# A nanobody loop against a transposase strand: reading the interface one mutation at a time

The surface covered here is a largely greasy patch on an IS110 family transposase from Gammaproteobacteria. An exposed strand runs through its middle, helices flank it, and a few loop residues close off the edges. Most of the patch is nonpolar, with an arginine supplying positive charge to one side. The binder is a nanobody, a single antibody domain that reaches its target through three variable loops.

Everything said below about structure and binding comes from computer prediction; nothing was measured in a laboratory.

Target, possibly one domain of the full protein: MTQSNLIAIDLAKNIFQVAQLKGNKLKFNKPMKREPMLELLAKAEGSKVVMEACGSAQHIARKALSLGHDVMLLPPKFVKAFRQGQKTDANDVLAIASASQAYNVKPCKIMTVASV

Starting nanobody: QVQLQESGGGLVQAGGSLRLSCAASGHTSSISYIGWFRQAPGKEREFVGAINWSSGGTSYADSVKDRFTISRDNAKNTVYLEMNNLKPEDTAVYYCAATRILLIGVYEAEYFDYWGQGTQVTVSS

A model of the two together, with the target as the first chain:
């Protein structure tokens, strides 16, 4: 039950697609305005918040950190590789969630010297 | 709550080498990445390279790849930027910065919350 809470957010102008997964179960995937989305983050137990890196991501990332969450930012090109089916807001946020989980399952080896 | 201090800047001839240090103190366990940035007069800060604090994995801007190396001393909270084959266009103030965000291939200055004071590197021709 530790870091199994995942909140993926597809950042848009004023309407954010938000998906929450607990373990491997999708709890919801729905559009939210900014204030309800921030309220969701404020009420949630410490979760992993995942977004694509874009021009507006820094504000949400800092807010999520201040609310006690871990934050991961993914490049859009990496997320695109995980898109399944039609390009919809609901599928795009699921691609963000899937991309974040693929990164998490690969163990990182300790690298104490630079890649030279 | 994290403090960063750069050192090792100076004047060097083109083709030469220089090593910068970034000493981190405070709540260093919260660090996800240390990044190196530079700013030439009249320009915006640009990304140079970053190191994942826990794994030691590194990433570099294309302009410095194969010439610059970032490393971390496991016994110390210190990150190094080793700069080789320096060019006049490398002249800038170099900053180290830290973030708590797990950045995957995206290293924009706006994602870094803690910054050092900067150290001047001048490469003469």

Residues are numbered sequentially along each chain as shown, not by an antibody numbering scheme.

The target's strand residues are Val71, Met72, Leu73 and Leu74, followed by Pro75. Beside them lie helix residues Ala57, Gln58, Ala61, Arg62, Leu65 and Tyr103, and loop residues Ala53 and Cys54. In the starting design, the nanobody's third loop does nearly all the work. Its Leu102 and Ile104 form backbone hydrogen bonds with the target strand, while Ile101, Leu103, Ile104 and Val106 supply nonpolar side chains. Further along, Tyr111 reaches the backbone of the target's Cys54, and Asp113 forms a salt bridge with the target's Arg62.

## The middle of the third loop: Leu103 and Ile104

The first design carried Leu103Ala, and its predicted affinity fell sharply. In the starting nanobody, Leu103 sits in the middle of the third loop and rests against the target's Leu73. With alanine there, the model no longer settled on a reliable placement, so no new contacts can be read. Alanine is still nonpolar but much smaller, and the likely problem is that it covers too little of the greasy strand. The starting design remained the working design.

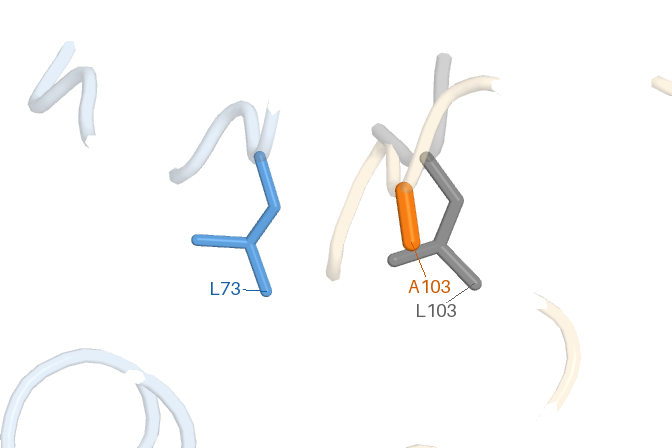
Leu103Ala beside the target's Leu73, with the old side chain in gray, the new one in orange and the target in blue. The close-ups each come from a single predicted structure, whose polar contacts are dashed; the text counts only contacts that most of the models share.

Next came Ile104Met, one position along. It was predicted to be deleterious, though by a smaller margin than Leu103Ala. Ile104 touches the target's Met72, Leu74, Pro75 and Tyr103, and its backbone pairs with Leu73. The methionine version gave no dependable pose. Both side chains are nonpolar, so greasiness alone does not separate them; methionine's longer, more flexible chain may fit less well among these neighbors. The mutation was not kept.

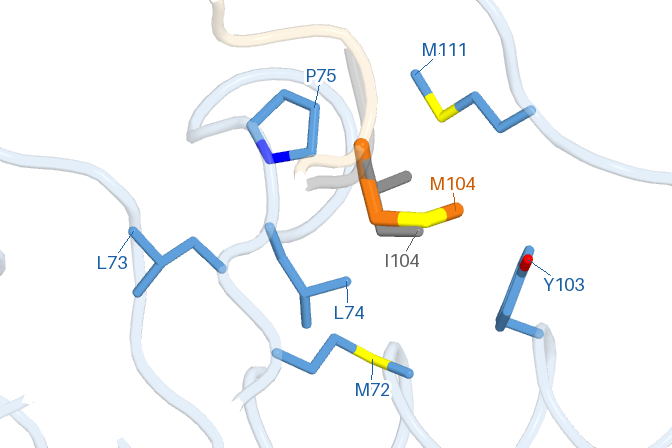
Ile104Met, shown with the target's Met72, Leu73, Leu74, Pro75, Tyr103 and Met111.

## The second loop: Gly56

Gly56Leu moved attention to the nanobody's second loop. It was predicted to be neutral. Gly56 has no lasting contact with the target, and neither did the leucine that replaced it, although the modelled pose shifted somewhat. Adding a greasy side chain is only likely to help if it finds something to cover, and here it found no stable partner. The working design stayed unchanged.

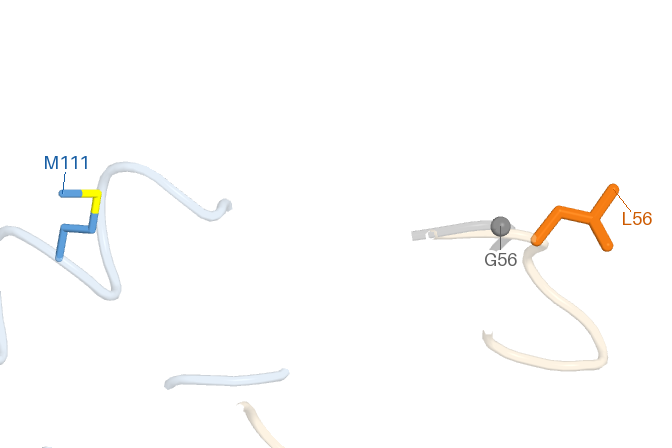
Gly56Leu in the second loop, with the target's Met111 drawn nearby.

Gly56Met placed a different long, nonpolar side chain at the same position. Predicted affinity was again essentially unchanged. Methionine, like leucine, made no persistent contact with the target. The two results agree: extra nonpolar bulk at this position seems to have little to work with. Glycine was retained.

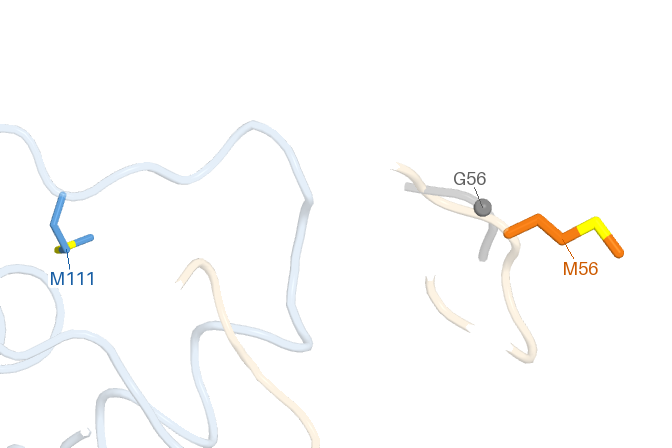
Gly56Met in the second loop, with the target's Met111 drawn nearby.

## Along the third loop: from Ile101 to Tyr111

Tyr111His changed a residue near the far end of the third loop, and the modelled interaction became much weaker. Tyr111 lies against the target's Ala53, Gln58 and Leu73, while its side chain hydrogen-bonds to the backbone of Cys54. The histidine version had no pose firm enough to show which of those contacts survived. Histidine is also aromatic and can form hydrogen bonds, but it is smaller and more polar, which may make it a poorer match for this mixed surface. Tyrosine stayed in the working design.

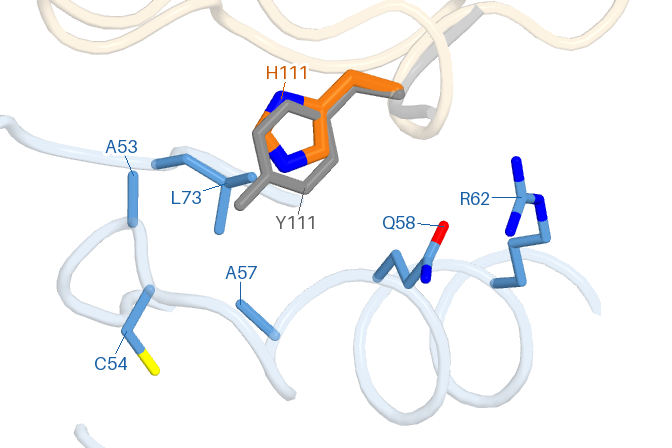
Tyr111His, laid onto the earlier design's pose, with the target's Ala53, Cys54, Ala57, Gln58, Arg62 and Leu73.

Leu103Trp returned to the residue that rests on the target's Leu73, this time with a much larger side chain. The design was expected to be a far weaker binder. As with alanine, the model could not place the variant with confidence. Tryptophan is nonpolar enough for a greasy strand, so its bulk is the more likely difficulty. Taken with the alanine result, this suggests that leucine's intermediate size matters here. Leu103 was kept.

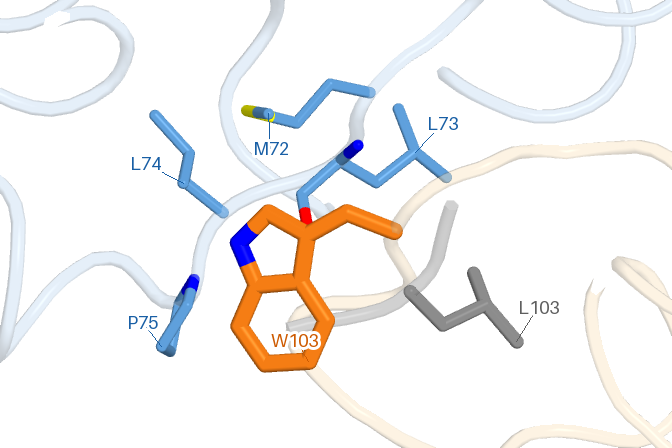
Leu103Trp, laid onto the earlier design's pose, with the target's Met72, Leu73, Leu74 and Pro75.

The following design combined Leu102Asn + Ile104Tyr + Tyr111Leu. Together they were predicted to be strongly deleterious. Before the change, Leu102 touched Met72 and paired through its backbone with Val71 and Leu73; Ile104 covered the end of the strand and paired with Leu73; and Tyr111 made its contacts around Cys54 and Gln58. None of the three replacements could be placed reliably. The set puts a polar side chain on the strand and removes the tyrosine hydroxyl at 111, either of which could hurt, but the combined result cannot say which mutation did the damage. All three were dropped.

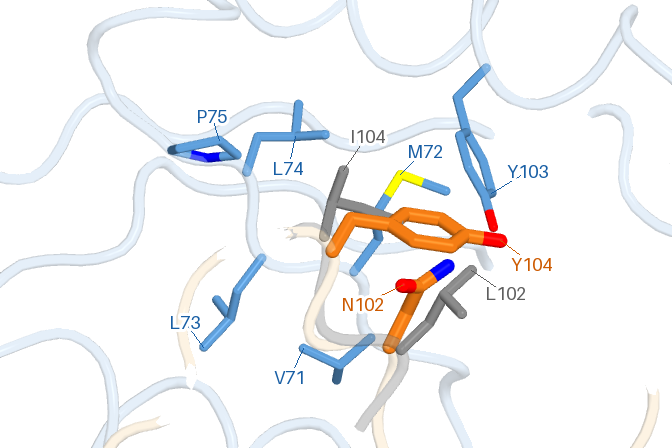
Leu102Asn and Ile104Tyr, laid onto the earlier design's pose, with the target's Val71, Met72, Leu73, Leu74, Pro75 and Tyr103.

Ile101Phe changed a residue near the start of the loop's contact region. It was expected to reduce affinity severely. Ile101 nestles against the target's Ala61, Val71 and Leu73, and with phenylalanine the model lost its confident view of the interface. Since both side chains are nonpolar, the larger aromatic ring may simply be too big for the space. Isoleucine remained.

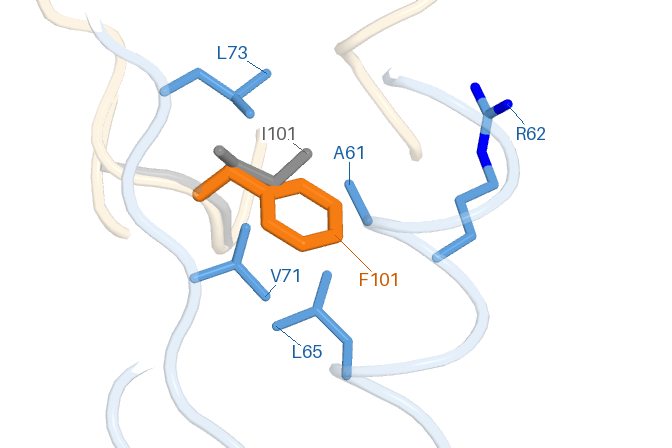
Ile101Phe, laid onto the earlier design's pose, with the target's Ala61, Arg62, Leu65, Val71 and Leu73.

## Across the first and third loops: positions 28, 104 and 106

Thr28Ile + Ile104Val + Val106Ile spread three changes over two loops. The modelled interaction got stronger, and this became the new working design. At 104, valine kept the backbone pairing with the target's Leu73 and the contacts with Leu74, Pro75 and Tyr103, but lost the one with Met72. At 106, isoleucine touched the same Ala53 and Pro75 as valine had. Residue 28, in the first loop, had no stable target contact before or after. The contacts therefore do not account for the gain, and none of the three mutations can be credited alone. What they do show is that the slightly smaller valine at 104 preserves most of the local interface.

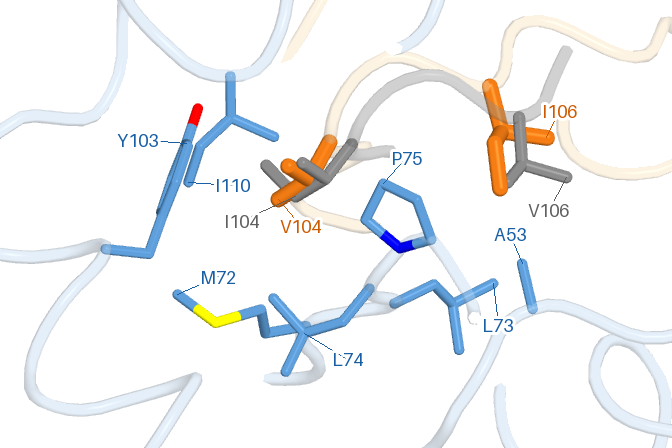
Ile104Val and Val106Ile, with the target's Ala53, Met72, Leu73, Leu74, Pro75, Tyr103 and Ile110.

## The strand pairing: Leu102

Leu102Gly was made on this new working design. Predicted affinity dropped steeply. Leu102 combines two roles: its side chain covers the target's Met72, and its backbone hydrogen-bonds with Val71 and Leu73. No trustworthy pose emerged with glycine. Glycine has no side chain to cover Met72, and its flexible backbone may also be harder to hold in place against the strand. The mutation was left out.

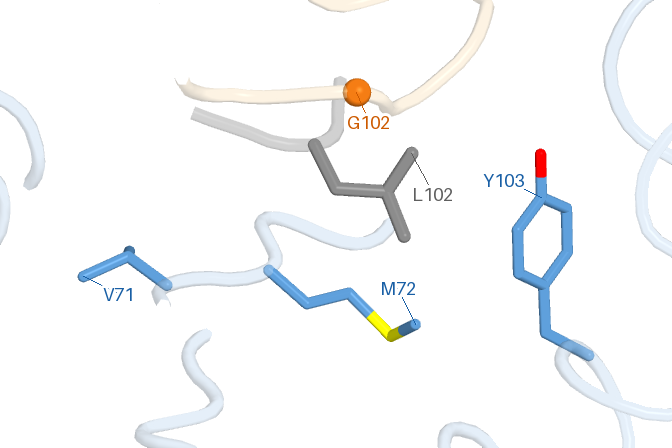
Leu102Gly, laid onto the earlier design's pose, with the target's Val71, Met72 and Tyr103.

## Around the target's Tyr103: positions 33, 52, 103 and 104

Tyr33Thr, in the first loop, was predicted to be beneficial and was carried forward. Tyr33 had made only marginal contact with the target's Tyr103, and threonine made no stable contact at all. Elsewhere, Ile101 lost its touch on Val71, and Asp113 lost some of its packing against Arg62. Judged by contacts alone, the design should look slightly poorer, so they leave the improvement unexplained. The safer reading is that the large aromatic side chain was not needed here.

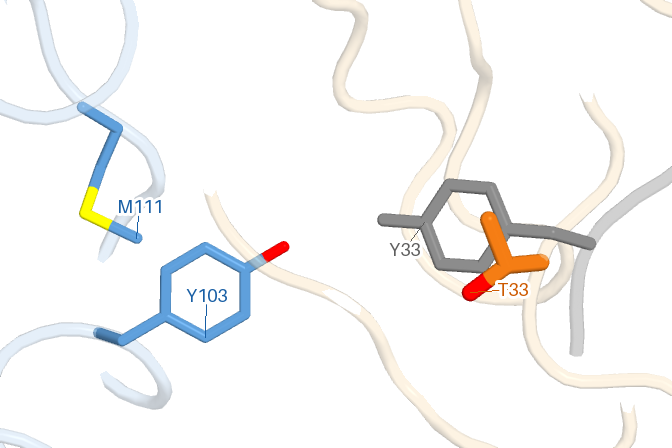
Tyr33Thr in the first loop, with the target's Tyr103 and Met111.

Asn52Phe + Leu103Thr + Val104Phe came next, and the combination was expected to be a much weaker binder. In the working design, Asn52 in the second loop hydrogen-bonded to the target's Tyr103, Leu103 rested on Leu73, and Val104 paired with Leu73 while covering Leu74, Pro75 and Tyr103. The triple mutant had no confident placement. It replaces a polar partner with a nonpolar ring, shortens a greasy side chain and enlarges a compact one, so several losses are plausible and none is isolated. The working design kept its original residues at all three positions.

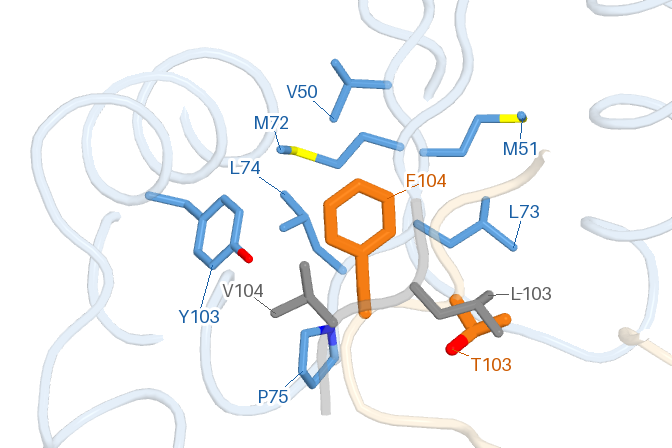
Leu103Thr and Val104Phe, laid onto the earlier design's pose, with the target's Val50, Met51, Met72, Leu73, Leu74, Pro75 and Tyr103.

## The far end of the loop: Tyr111 and Glu110

Tyr111Glu tested a charged residue where histidine and, as part of a set, leucine had already been tried. It was predicted to be strongly deleterious. In the working design, Tyr111 lay against the target's Gln58 and Leu73; with glutamate, the interface could not be modelled reliably. Glutamate has no aromatic ring and carries a negative charge, which is probably a poor match for Leu73. Tyrosine was retained.

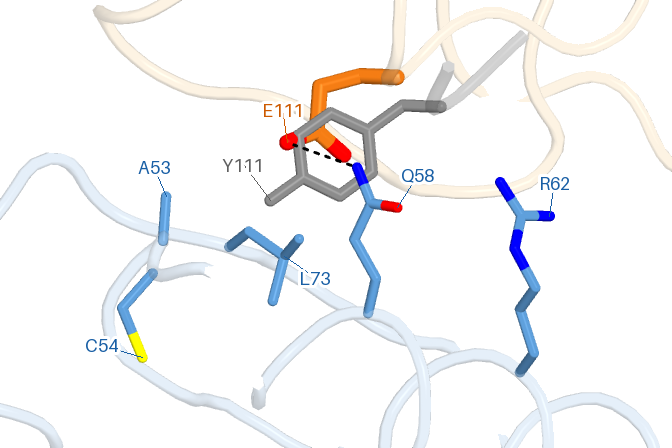
Tyr111Glu, with the target's Ala53, Cys54, Gln58, Arg62 and Leu73.

Glu110Val altered the neighboring residue, and predicted affinity rose. The mutation joined the working design. Glu110 had touched the target's Gln58 and formed a hydrogen bond to Arg62 through its own backbone, and Val110 did both as well. That bond does not rely on the side chain, which fits its survival when the charge was removed. Since the listed contacts are the same, they do not reveal where the gain came from.

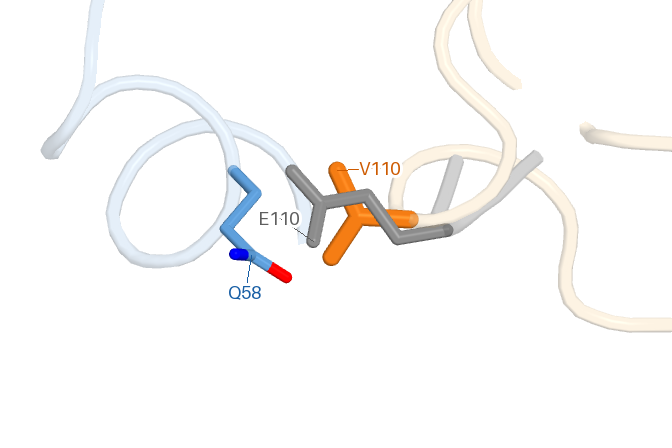
Glu110Val, with the target's Gln58.

## Back to the pairing, and out to the second loop

Leu102Pro placed a rigid residue at the strand-pairing position. The modelled interaction became far weaker. Leu102 had still been covering Met72 and pairing through its backbone with Val71 and Leu73, and the proline version offered no clear pose to replace that arrangement. Proline restricts the backbone and its ability to hydrogen-bond, which probably disrupts the pairing. Leucine stayed.

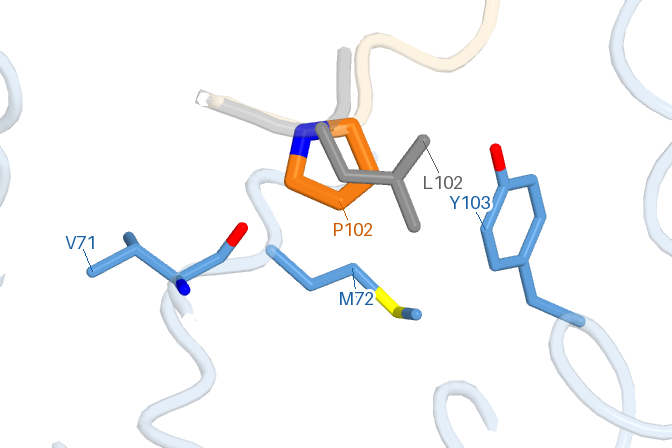
Leu102Pro, with the target's Val71, Met72 and Tyr103.

Thr58Ser, in the second loop, left predicted affinity about where it was. Neither threonine nor serine made a lasting contact with the target. The two are small, polar and similar, so a flat result is unsurprising at a position outside the main interface. Threonine was kept.

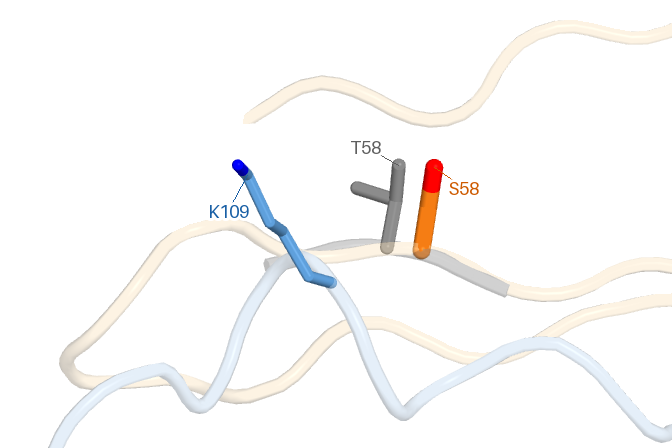
Thr58Ser in the second loop, with the target's Lys109.

## The complete interface

The best design overall was therefore the one reached with Glu110Val. It carries Thr28Ile, Tyr33Thr, Ile104Val, Val106Ile and Glu110Val, and it is expected to be a much stronger binder than the starting nanobody. Confidence in its modelled interface is only moderate.

Final nanobody: QVQLQESGGGLVQAGGSLRLSCAASGHISSISTIGWFRQAPGKEREFVGAINWSSGGTSYADSVKDRFTISRDNAKNTVYLEMNNLKPEDTAVYYCAATRILLVGIYEAVYFDYWGQGTQVTVSS

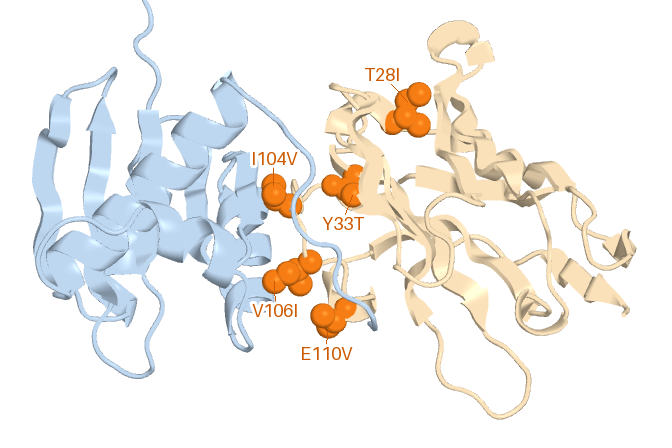
The whole final complex, with the target in pale blue, the nanobody in pale orange and the side chains that differ from the start as orange spheres.

## What this target wants from a binder

The predictions favor a third loop that lies along the target's Val71 to Leu74 strand and pairs with it through its backbone. Leu102 is central: glycine and proline both fared badly there, so a nonpolar side chain on a backbone able to hold the pairing looks important. Leu103 seems to need medium nonpolar bulk, since alanine and tryptophan each failed alone. Ile101 also appears to favor a compact nonpolar side chain over a large aromatic one.

At 104, isoleucine and valine are both compatible with good predictions, whereas methionine was worse; the larger aromatics there were seen only in losing combinations. At 106, valine and isoleucine both cover Ala53 and Pro75, but the benefit of isoleucine remains tied to its two companion mutations.

Tyr111 looks hard to replace. Its aromatic ring and hydroxyl suit a site that mixes Leu73, Gln58 and the backbone of Cys54, and histidine and glutamate were both predicted to be much worse. Next to it, valine is favored over glutamate at 110, even though the contacts do not show why. Asp113 was never varied, but its salt bridge with Arg62 is a sensible feature to preserve.

Outside this loop, the predictions favor threonine over tyrosine at 33, again without a clear reason from the contacts, and show little return from changing positions 56 or 58. The main things to avoid are disrupting the backbone at 102, over- or underfilling the space at 103, and trading away the tyrosine at 111.